# Designing a minibinder for a Vibrio UPF0033 domain-containing protein

Target sequence: MEPILVDLRQQRCPIALLLAKRATAALLPNQSLTILIADPASLHDIEQYMAQLPVHCQRTPHREYDSLMVSQESCSNV

Starting binder: SEEEEFERLAEEFKRDYERYVKENGGADRETAIEFAKRFVEEVLKIQPSEELAEFLEEVVETFELVENPEEKFDEFVDSVVDLVMQ

Predicted structure:
């Protein structure tokens, strides 16, 4: 399974959140999404948005940006 | 030119918002969103487009989800100008 990469490191409010929303809405059950975010305020808004969705979200910090890995929660594991 | 019009509009709205904040001791979320909607309406007078109007509606709706939008109005304005100048 290859992750989809969305690079938002050049983006800020509100476009960063908008593009993250669109990418997440397009995510299929067996796909994962990696989002790169440099703006701390946008990261916070994206994480708050993701927390309202049935997705797993794992943040990996780097020196100058953060990586968010997003995948749908599996219904077959209920 | 349209580019000069967008830049003048952006400066005007940033000044108007700054003045509002100084005169009122700040702005709340609702006020920031109202300024954002007014800005988008003026952008669409310069460049009328149904496709742009639909996209900018989504941009405003997204701004409504942002934490503390009252502190980010200048960024909102700059982002919209960058978008329409592409």
């Amino acid at each position: 399974m290859e992750p989809i990469l969305v690079d938002l490191r050049q983006q800020r409010c509100p476009i960063a959140l908008l593009l993250a929303k669109r990418a997440t809405a397009a995510l299929l059950p067996n796909q994962s999404l990696t989002i790169l975010i440099a703006d701390p305020a946008s990261l916070h808004d994206i994480e708050q948005y993701m927390a309202q969705l049935p997705v797993h979200c794992q943040r990996t910090p780097h020196r100058e940006y953060d990586s968010l890995m997003v995948s749908q929660e599996s219904c077959s594991n209920v | 030119s349209e580019e000069e019009e967008f830049e003048r509009l952006a400066e005007e709205f940033k000044r108007d918002y700054e003045r509002y904040v100084k005169e009122n001791g700040g702005a709340d979320r609702e006020t920031a969103i109202e300024f954002a909607k007014r800005f988008v309406e003026e952008v669409l007078k310069i460049q009328p487009s149904e496709e742009l109007a639909e996209f900018l509606e989504e941009v405003v709706e997204t701004f409504e989800l942002v934490e503390n939008p009252e502190e980010k109005f200048d960024e909102f304005v700059d982002s919209v100008v960058d978008l329409v100048m592409q």

Every structure and outcome described here is computed, and none has been measured.

## The loop and the end of helix 3

The first step changes the binder's leucine 65 and glutamate 67 to methionine. Leu65 rests against target Lys21, while Glu67, in the loop, hydrogen-bonds to target His44 and makes a backbone hydrogen bond with target Asp45. Predicted affinity decreases sharply relative to the starting design, which remains the reference for comparison. The model finds no reliable bound arrangement, so the cause is uncertain, though methionine cannot replace glutamate's polar interactions.

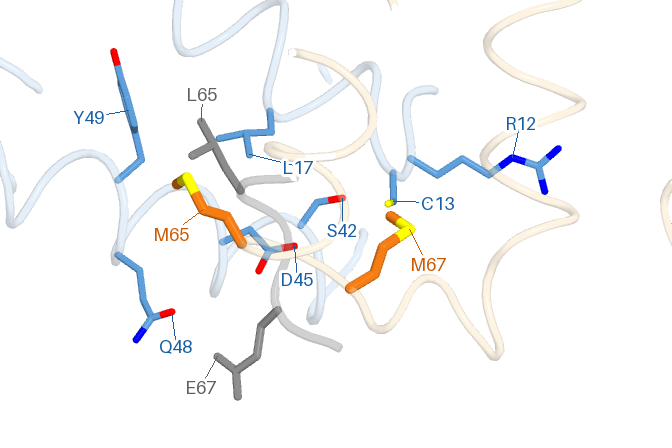
Leucine 65 and glutamate 67 to methionine, overlaid on the reference pose, with old side chains gray, new ones orange and target residues such as Leu17, Asp45 and Tyr49 blue. Throughout, dashed lines are the polar contacts of just the one model drawn; the description keeps to bonds found in a majority of the models.

Next come glutamate 58 to lysine and glutamate 67 to threonine. Glu58, on helix 3, lies against target Leu18 and forms a salt bridge with target Arg22; Glu67 holds the His44 contact. This variant is far less likely to bind, by the model, and has no dependable pose. Lysine facing arginine would turn attraction into repulsion, although the threonine may contribute.

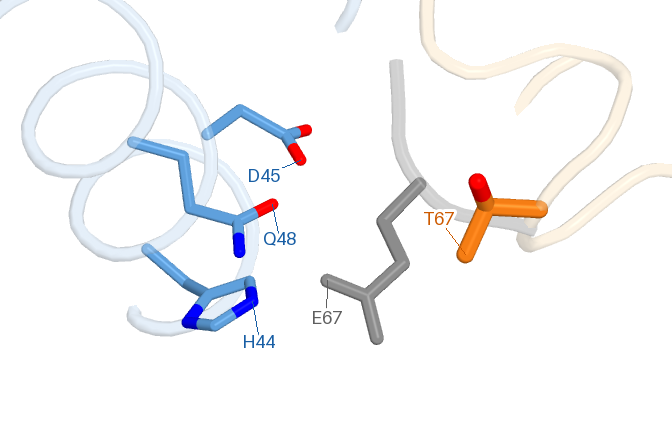
Glutamate 67 to threonine, overlaid on the reference pose near target His44, Asp45 and Gln48.

## The outskirts of the interface

Step three takes glutamate 50 to proline in helix 3 and valine 84 to alanine in helix 4. Neither original residue touches the target consistently. The pair is predicted to boost binding and becomes the reference. The new residues also stay clear, but binder Glu75 now meets target Arg12, and binder Ser79 meets target Ile15. The effect is presumably indirect, perhaps a small shift in how the helices sit.

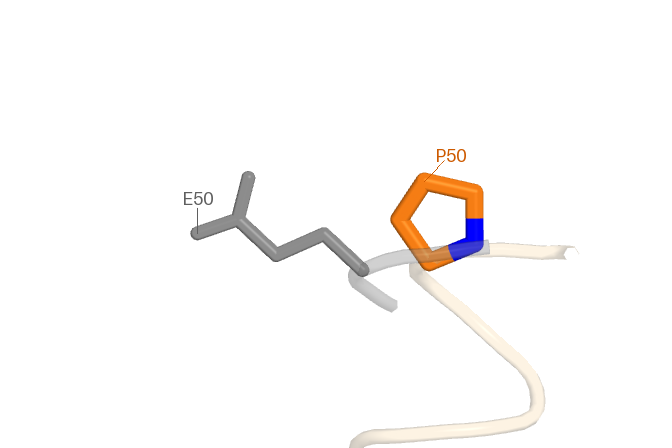
Glutamate 50 to proline, with no target residue close enough to draw.

## Around target Cys13, Pro14 and Asp45

Glutamate 67 to tryptophan is then combined with phenylalanine 76 to methionine. The glutamate bonds to target His44 and Asp45, and the phenylalanine, on helix 4, covers target Pro14. The variant underperforms badly in silico. Met76 still reaches Pro14, but Trp67 trades the loop's hydrogen bonds for contact with target Gln48, and binder Glu75 lets go of target Cys13. Lost polar anchoring is a plausible cause.

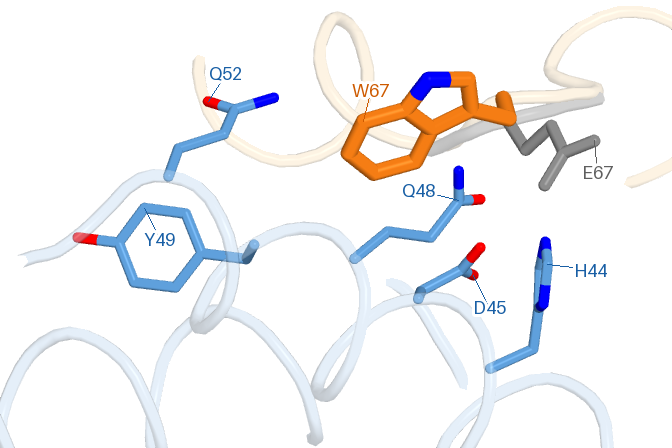
Glutamate 67 to tryptophan, beside target His44, Asp45 and Gln48.

On helix 4, step five changes lysine 72 to methionine and serine 79 to tryptophan. Lys72 touches target Cys13 and pairs with Asp45; Ser79 hydrogen-bonds to the Cys13 backbone and touches Ile15. Together they are expected to hurt binding severely. Trp79 spreads over target Pro14, Ile15 and Leu18, but the salt bridge and hydrogen bond disappear, and several helix 3 contacts lapse. The bulky ring may be wedging that helix away.

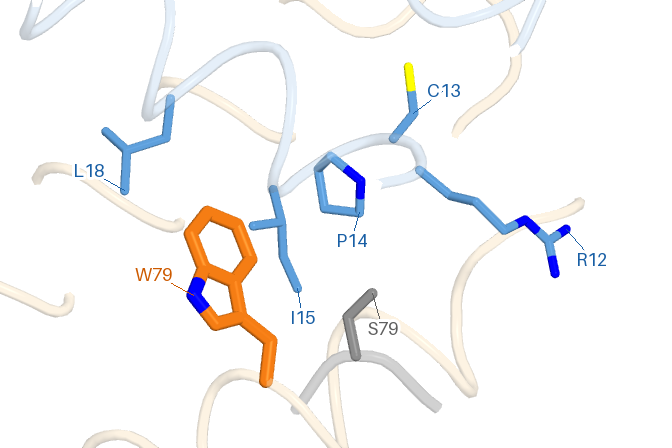
Serine 79 to tryptophan, among target Cys13, Pro14, Ile15 and Leu18.

The next substitutions are phenylalanine 63 to tyrosine, with glutamates 67 and 75 each to aspartate. Phe63 lies on target Cys13 and Pro14, Glu67 reaches His44, and Glu75 contacts Arg12 and hydrogen-bonds to the Cys13 backbone. Predicted affinity decreases steeply. Tyr63 keeps only Pro14, Asp67 loses His44 while staying near the like-charged Asp45, and Asp75 merely grazes the target. The shorter acids seem to keep their charge without reaching their partners.

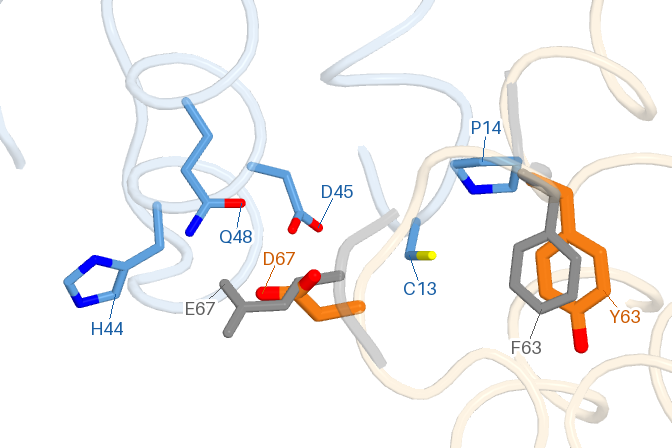
Glutamate 67 to aspartate and phenylalanine 63 to tyrosine, near target Cys13, Pro14, His44 and Asp45.

Step seven brings glutamate 67 to proline, aspartate 82 to serine and leucine 83 to isoleucine. Beforehand, Glu67 bonds to target His44 and Asp45, Asp82 pairs with target Arg12, and Leu83 brushes target Ile15. The model rates this design less likely to bind. Ile83 settles against Ile15 and Pro67 against Asp45 and Gln48, but the Arg12 salt bridge and Glu75's grip on Cys13 vanish. Proline also lacks an amide hydrogen, which may explain the loop's missing backbone bond.

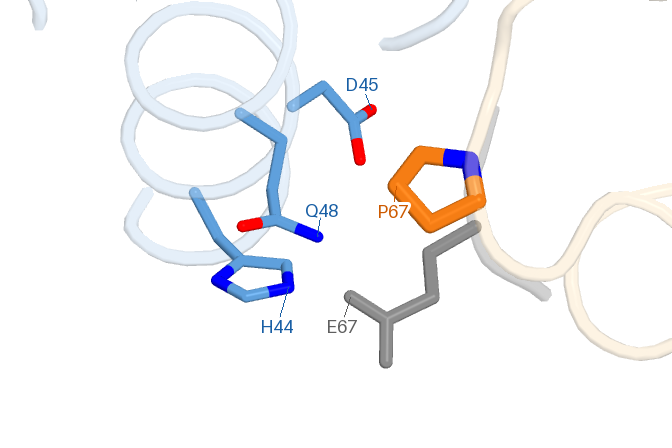
Glutamate 67 to proline, facing target His44, Asp45 and Gln48.

## Helix 3 and its neighbors

Phenylalanine 55 to isoleucine, glutamate 58 to tryptophan and valine 66 to serine arrive together. Phe55 and Glu58 both contact target Leu18 and Arg22, while Val66, in the loop, nestles against target Cys13 and Asp45. The set is predicted to diminish binding greatly, and no convincing complex forms. Removing both a salt bridge and a nonpolar loop contact could explain it, but their shares cannot be separated.

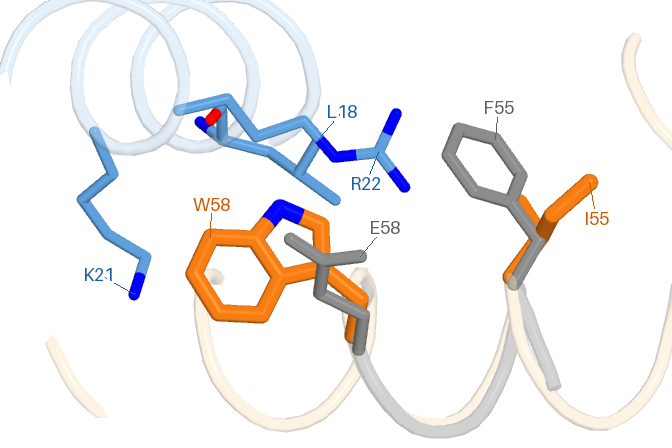
Glutamate 58 to tryptophan and phenylalanine 55 to isoleucine, overlaid on the reference pose near target Leu18, Lys21 and Arg22.

Step nine changes threonine 62 to asparagine and phenylalanine 76 to glutamine. Thr62 sits against target Leu17 and Leu18, and Phe76 against target Pro14. In silico, the variant underperforms by a wide margin. Asn62 gains a hydrogen bond to target Lys21 but leaves Leu17; Gln76 stays on Pro14, while binder Phe63 and Lys72 slip off Cys13. Polar amides are probably poor partners for this nonpolar patch.

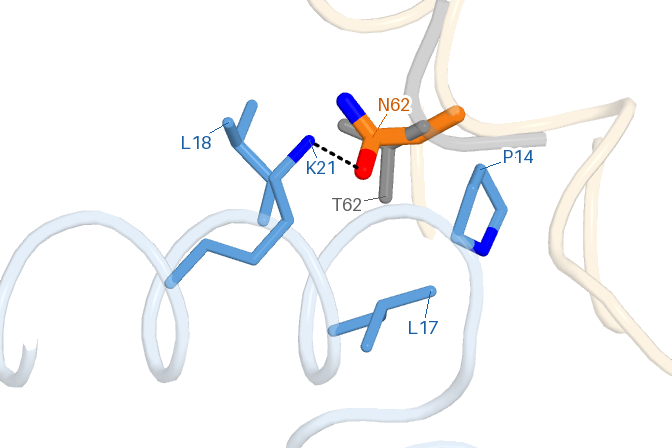
Threonine 62 to asparagine, among target Pro14, Leu17, Leu18 and Lys21.

Then come glutamate 58 to tyrosine, valine 66 to asparagine and phenylalanine 76 to methionine. The originals contact target Leu18 and Arg22, Cys13 and Asp45, and Pro14, respectively. Binding is much less likely, by the model, which cannot place the binder with confidence. Disturbing well-separated parts of the interface at once may leave too little to hold it.

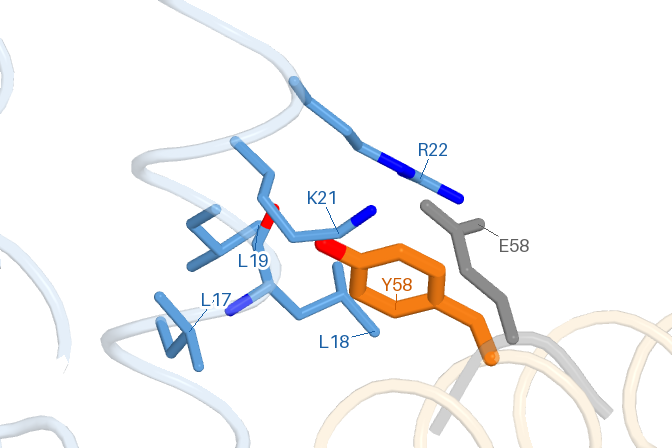
Glutamate 58 to tyrosine, overlaid on the reference pose near target Leu18, Lys21 and Arg22.

## Helix 4 and target Arg12

Step eleven makes phenylalanine 76 to histidine, aspartate 78 to phenylalanine and aspartate 82 to glutamate. Phe76 covers target Pro14, Asp78 only skims target Arg12, and Asp82 forms a salt bridge with that arginine. Predicted affinity decreases. Phe78 lies against Arg12, but His76 hardly reaches Pro14, Glu82 makes no lasting contact, and binder Glu75 loses its bond to the Cys13 backbone. Weaker coverage of the proline is one likely cost.

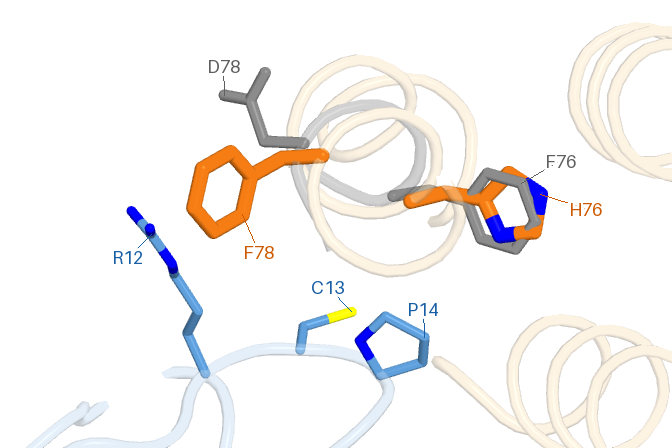
Phenylalanine 76 to histidine and aspartate 78 to phenylalanine, beside target Arg12, Cys13 and Pro14.

Aspartate 78 to phenylalanine appears again, now with phenylalanine 55 to leucine and glutamate 75 to serine. Asp78 skims target Arg12, Phe55 touches Leu18 and Arg22, and Glu75 contacts Arg12 and Cys13 while sitting near target Asp39. This combination outperforms the reference in silico and replaces it. Ser75 keeps the hydrogen bond to the Cys13 backbone without a negative charge beside Asp39, and Phe78 rests on Arg12, as aromatic rings often do on arginine. Those gains plausibly outweigh Leu55's faint contact and the loss of Asp82's salt bridge, though no substitution is tested alone.

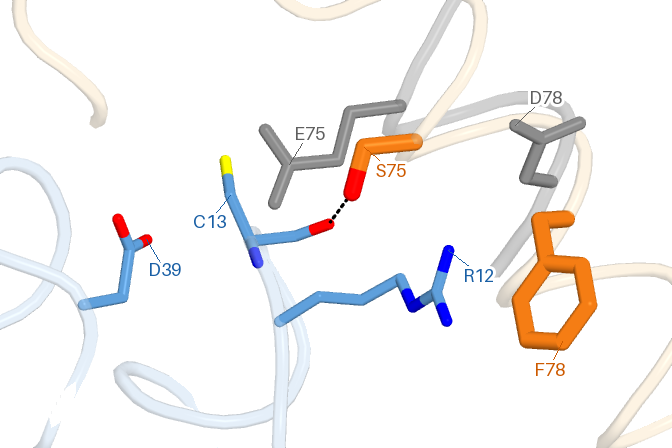
Glutamate 75 to serine and aspartate 78 to phenylalanine, near target Arg12, Cys13 and Asp39.

## The surface around target Leu17 and Lys21

Step thirteen tries threonine 62 to tryptophan, leucine 65 to isoleucine and phenylalanine 78 back to aspartate. Thr62 contacts target Leu17 and Leu18, Leu65 now only brushes Leu17, Lys21 and Tyr49, and Phe78 lies on Arg12. The changes are expected to hurt binding greatly, and no trustworthy pose emerges. Since earlier references manage with Asp78, suspicion falls mainly on tryptophan crowding a space that fits threonine.

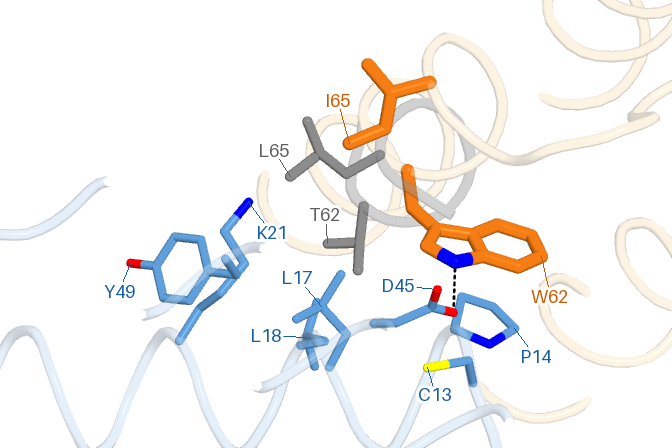
Threonine 62 to tryptophan and leucine 65 to isoleucine, near target Leu17, Leu18, Lys21 and Tyr49.

Glutamate 58 to alanine follows, with leucine 65 to methionine. Glu58 supplies the salt bridge to target Arg22, whereas Leu65 makes only glancing contacts. The pair is predicted to diminish binding. Met65 fits more closely against target Lys21 and Tyr49, but Ala58 scarcely reaches Leu18 or Arg22, and binder Val59 leaves Leu18. The added packing apparently cannot repay what is lost around position 58.

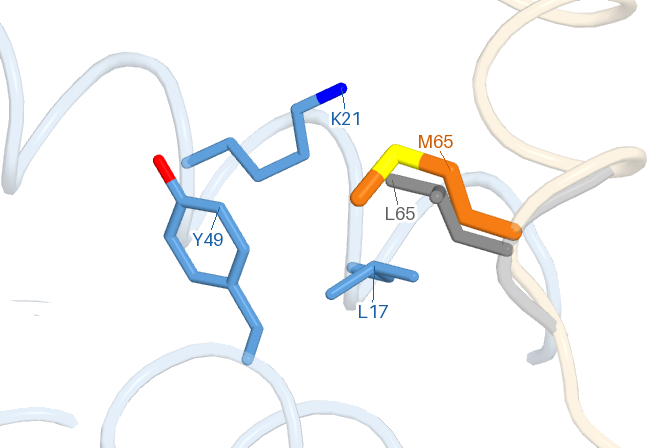
Leucine 65 to methionine, against target Leu17, Lys21 and Tyr49.

## The loop and its flanking helices

Step fifteen changes glutamate 67 to tyrosine and lysine 72 to leucine. Both originals engage target Asp45, one through a backbone hydrogen bond and the other through a salt bridge. The variant underperforms heavily in silico, with no settled binding geometry. Two largely nonpolar side chains probably suit this charged region poorly.

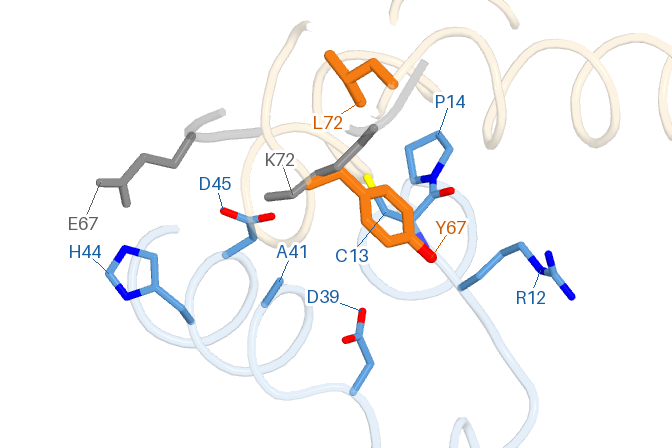
Glutamate 67 to tyrosine and lysine 72 to leucine, overlaid on the reference pose near target Cys13, His44 and Asp45.

Glutamate 67 to serine comes next, alongside the binder's phenylalanine 6 to leucine and lysine 45 to arginine. Glu67 bonds to target His44 and Asp45; the other two lack regular target contacts. Predicted affinity is essentially unchanged, and the reference stays. Ser67 gives up His44, but keeps the backbone bond and adds another hydrogen bond to Asp45, without charge repulsion. That may offset the losses, which include Lys72's salt bridge, and it suggests the His44 contact is replaceable.

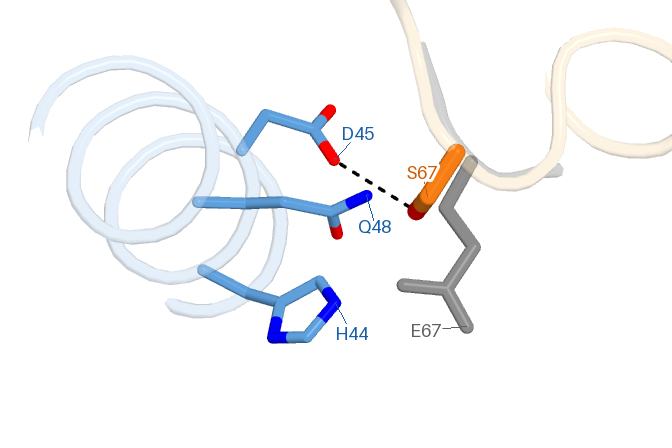
Glutamate 67 to serine, beside target His44, Asp45 and Gln48.

Step seventeen takes valine 66 to tyrosine and phenylalanine 78 to methionine. Val66 sits against target Cys13 and Asp45, and Phe78 against Arg12. The model makes binding far less likely. Tyr66 extends to target Pro14 and Leu17, and Met78 makes a backbone hydrogen bond with Arg12, yet binder Phe63 loses Cys13 and Pro14, and Glu67 loses its backbone bond. The tyrosine seems to gain contacts by displacing its neighbors.

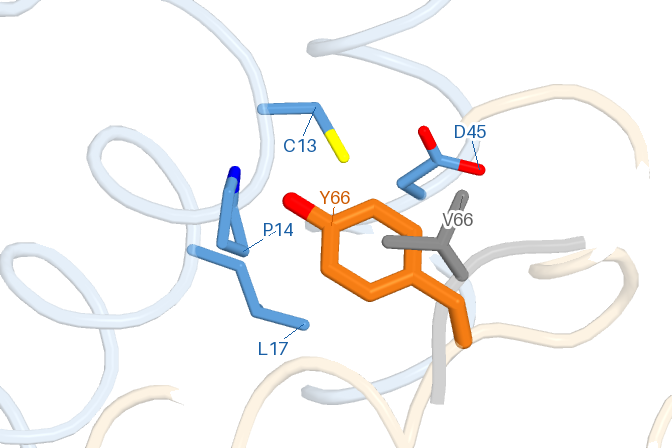
Valine 66 to tyrosine, among target Cys13, Pro14, Leu17 and Asp45.

Glutamate 58 to tyrosine is now paired with lysine 72 to glutamate. The originals form salt bridges with target Arg22 and Asp45, respectively. A large loss of binding is predicted, and the complex has no reliable pose. Both charge pairs are removed, and Glu72 would be expected to repel Asp45.

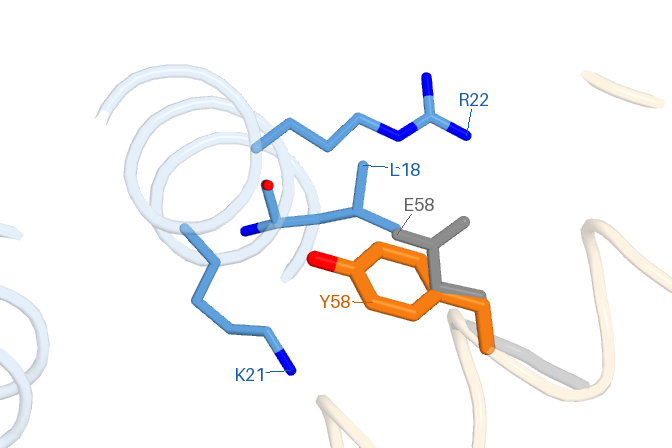
Glutamate 58 to tyrosine, overlaid on the reference pose beside target Leu18, Lys21 and Arg22.

Step nineteen joins glutamate 58 to tyrosine with glutamate 67 to alanine, replacing the partners of target Arg22 and His44. Predicted affinity again decreases sharply, without a credible bound structure. Tyr58 has now fared poorly with three different sets of partners, which implicates it, although alanine's inability to hydrogen-bond through its side chain may also matter.

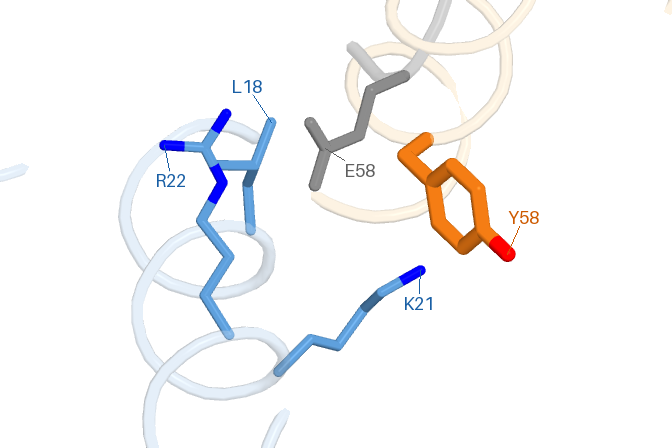
Glutamate 58 to tyrosine, overlaid on the reference pose with target Leu18, Lys21 and Arg22.

## The interface as a whole

The best design comes from step twelve. It carries Pro50, Leu55, Ser75, Phe78 and Ala84, has a confidently modelled interface, and far outperforms the start in silico.

Final binder: SEEEEFERLAEEFKRDYERYVKENGGADRETAIEFAKRFVEEVLKIQPSPELAELLEEVVETFELVENPEEKFDSFVFSVVDLAMQ

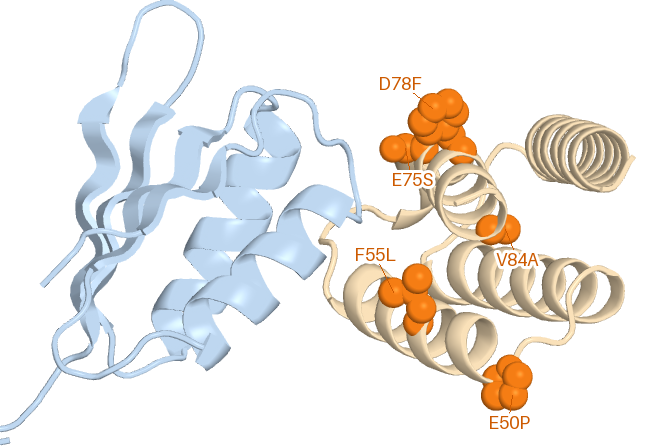
The final complex, with the target pale blue, the binder pale orange and side chains that differ from the start as orange spheres.

Because substitutions always come in groups, preferences at single positions are inferences. The predictions favor close nonpolar packing across target Cys13, Pro14, Leu17 and Leu18: phenylalanines at binder positions 63 and 76, and compact residues at Val59, Thr62 and Val66. At the edges they favor complementary charges, especially binder Glu58 opposite target Arg22, and less strictly Lys72 opposite Asp45.

Binder position 67 does best with glutamate or serine, which keep the backbone bond to target Asp45 and add a side-chain hydrogen bond. On helix 4, the favored arrangement has small hydroxyl residues at 75 and 79 bonding to the target's Cys13 backbone, with an aromatic ring at 78 against Arg12.

The predictions disfavor large aromatics at binder positions 58, 62, 66, 67 and 79, polar replacements for Phe76, and charge reversals at 58 or 72. Extra contacts from a bigger side chain are not expected to help when they cost the neighboring residues their own.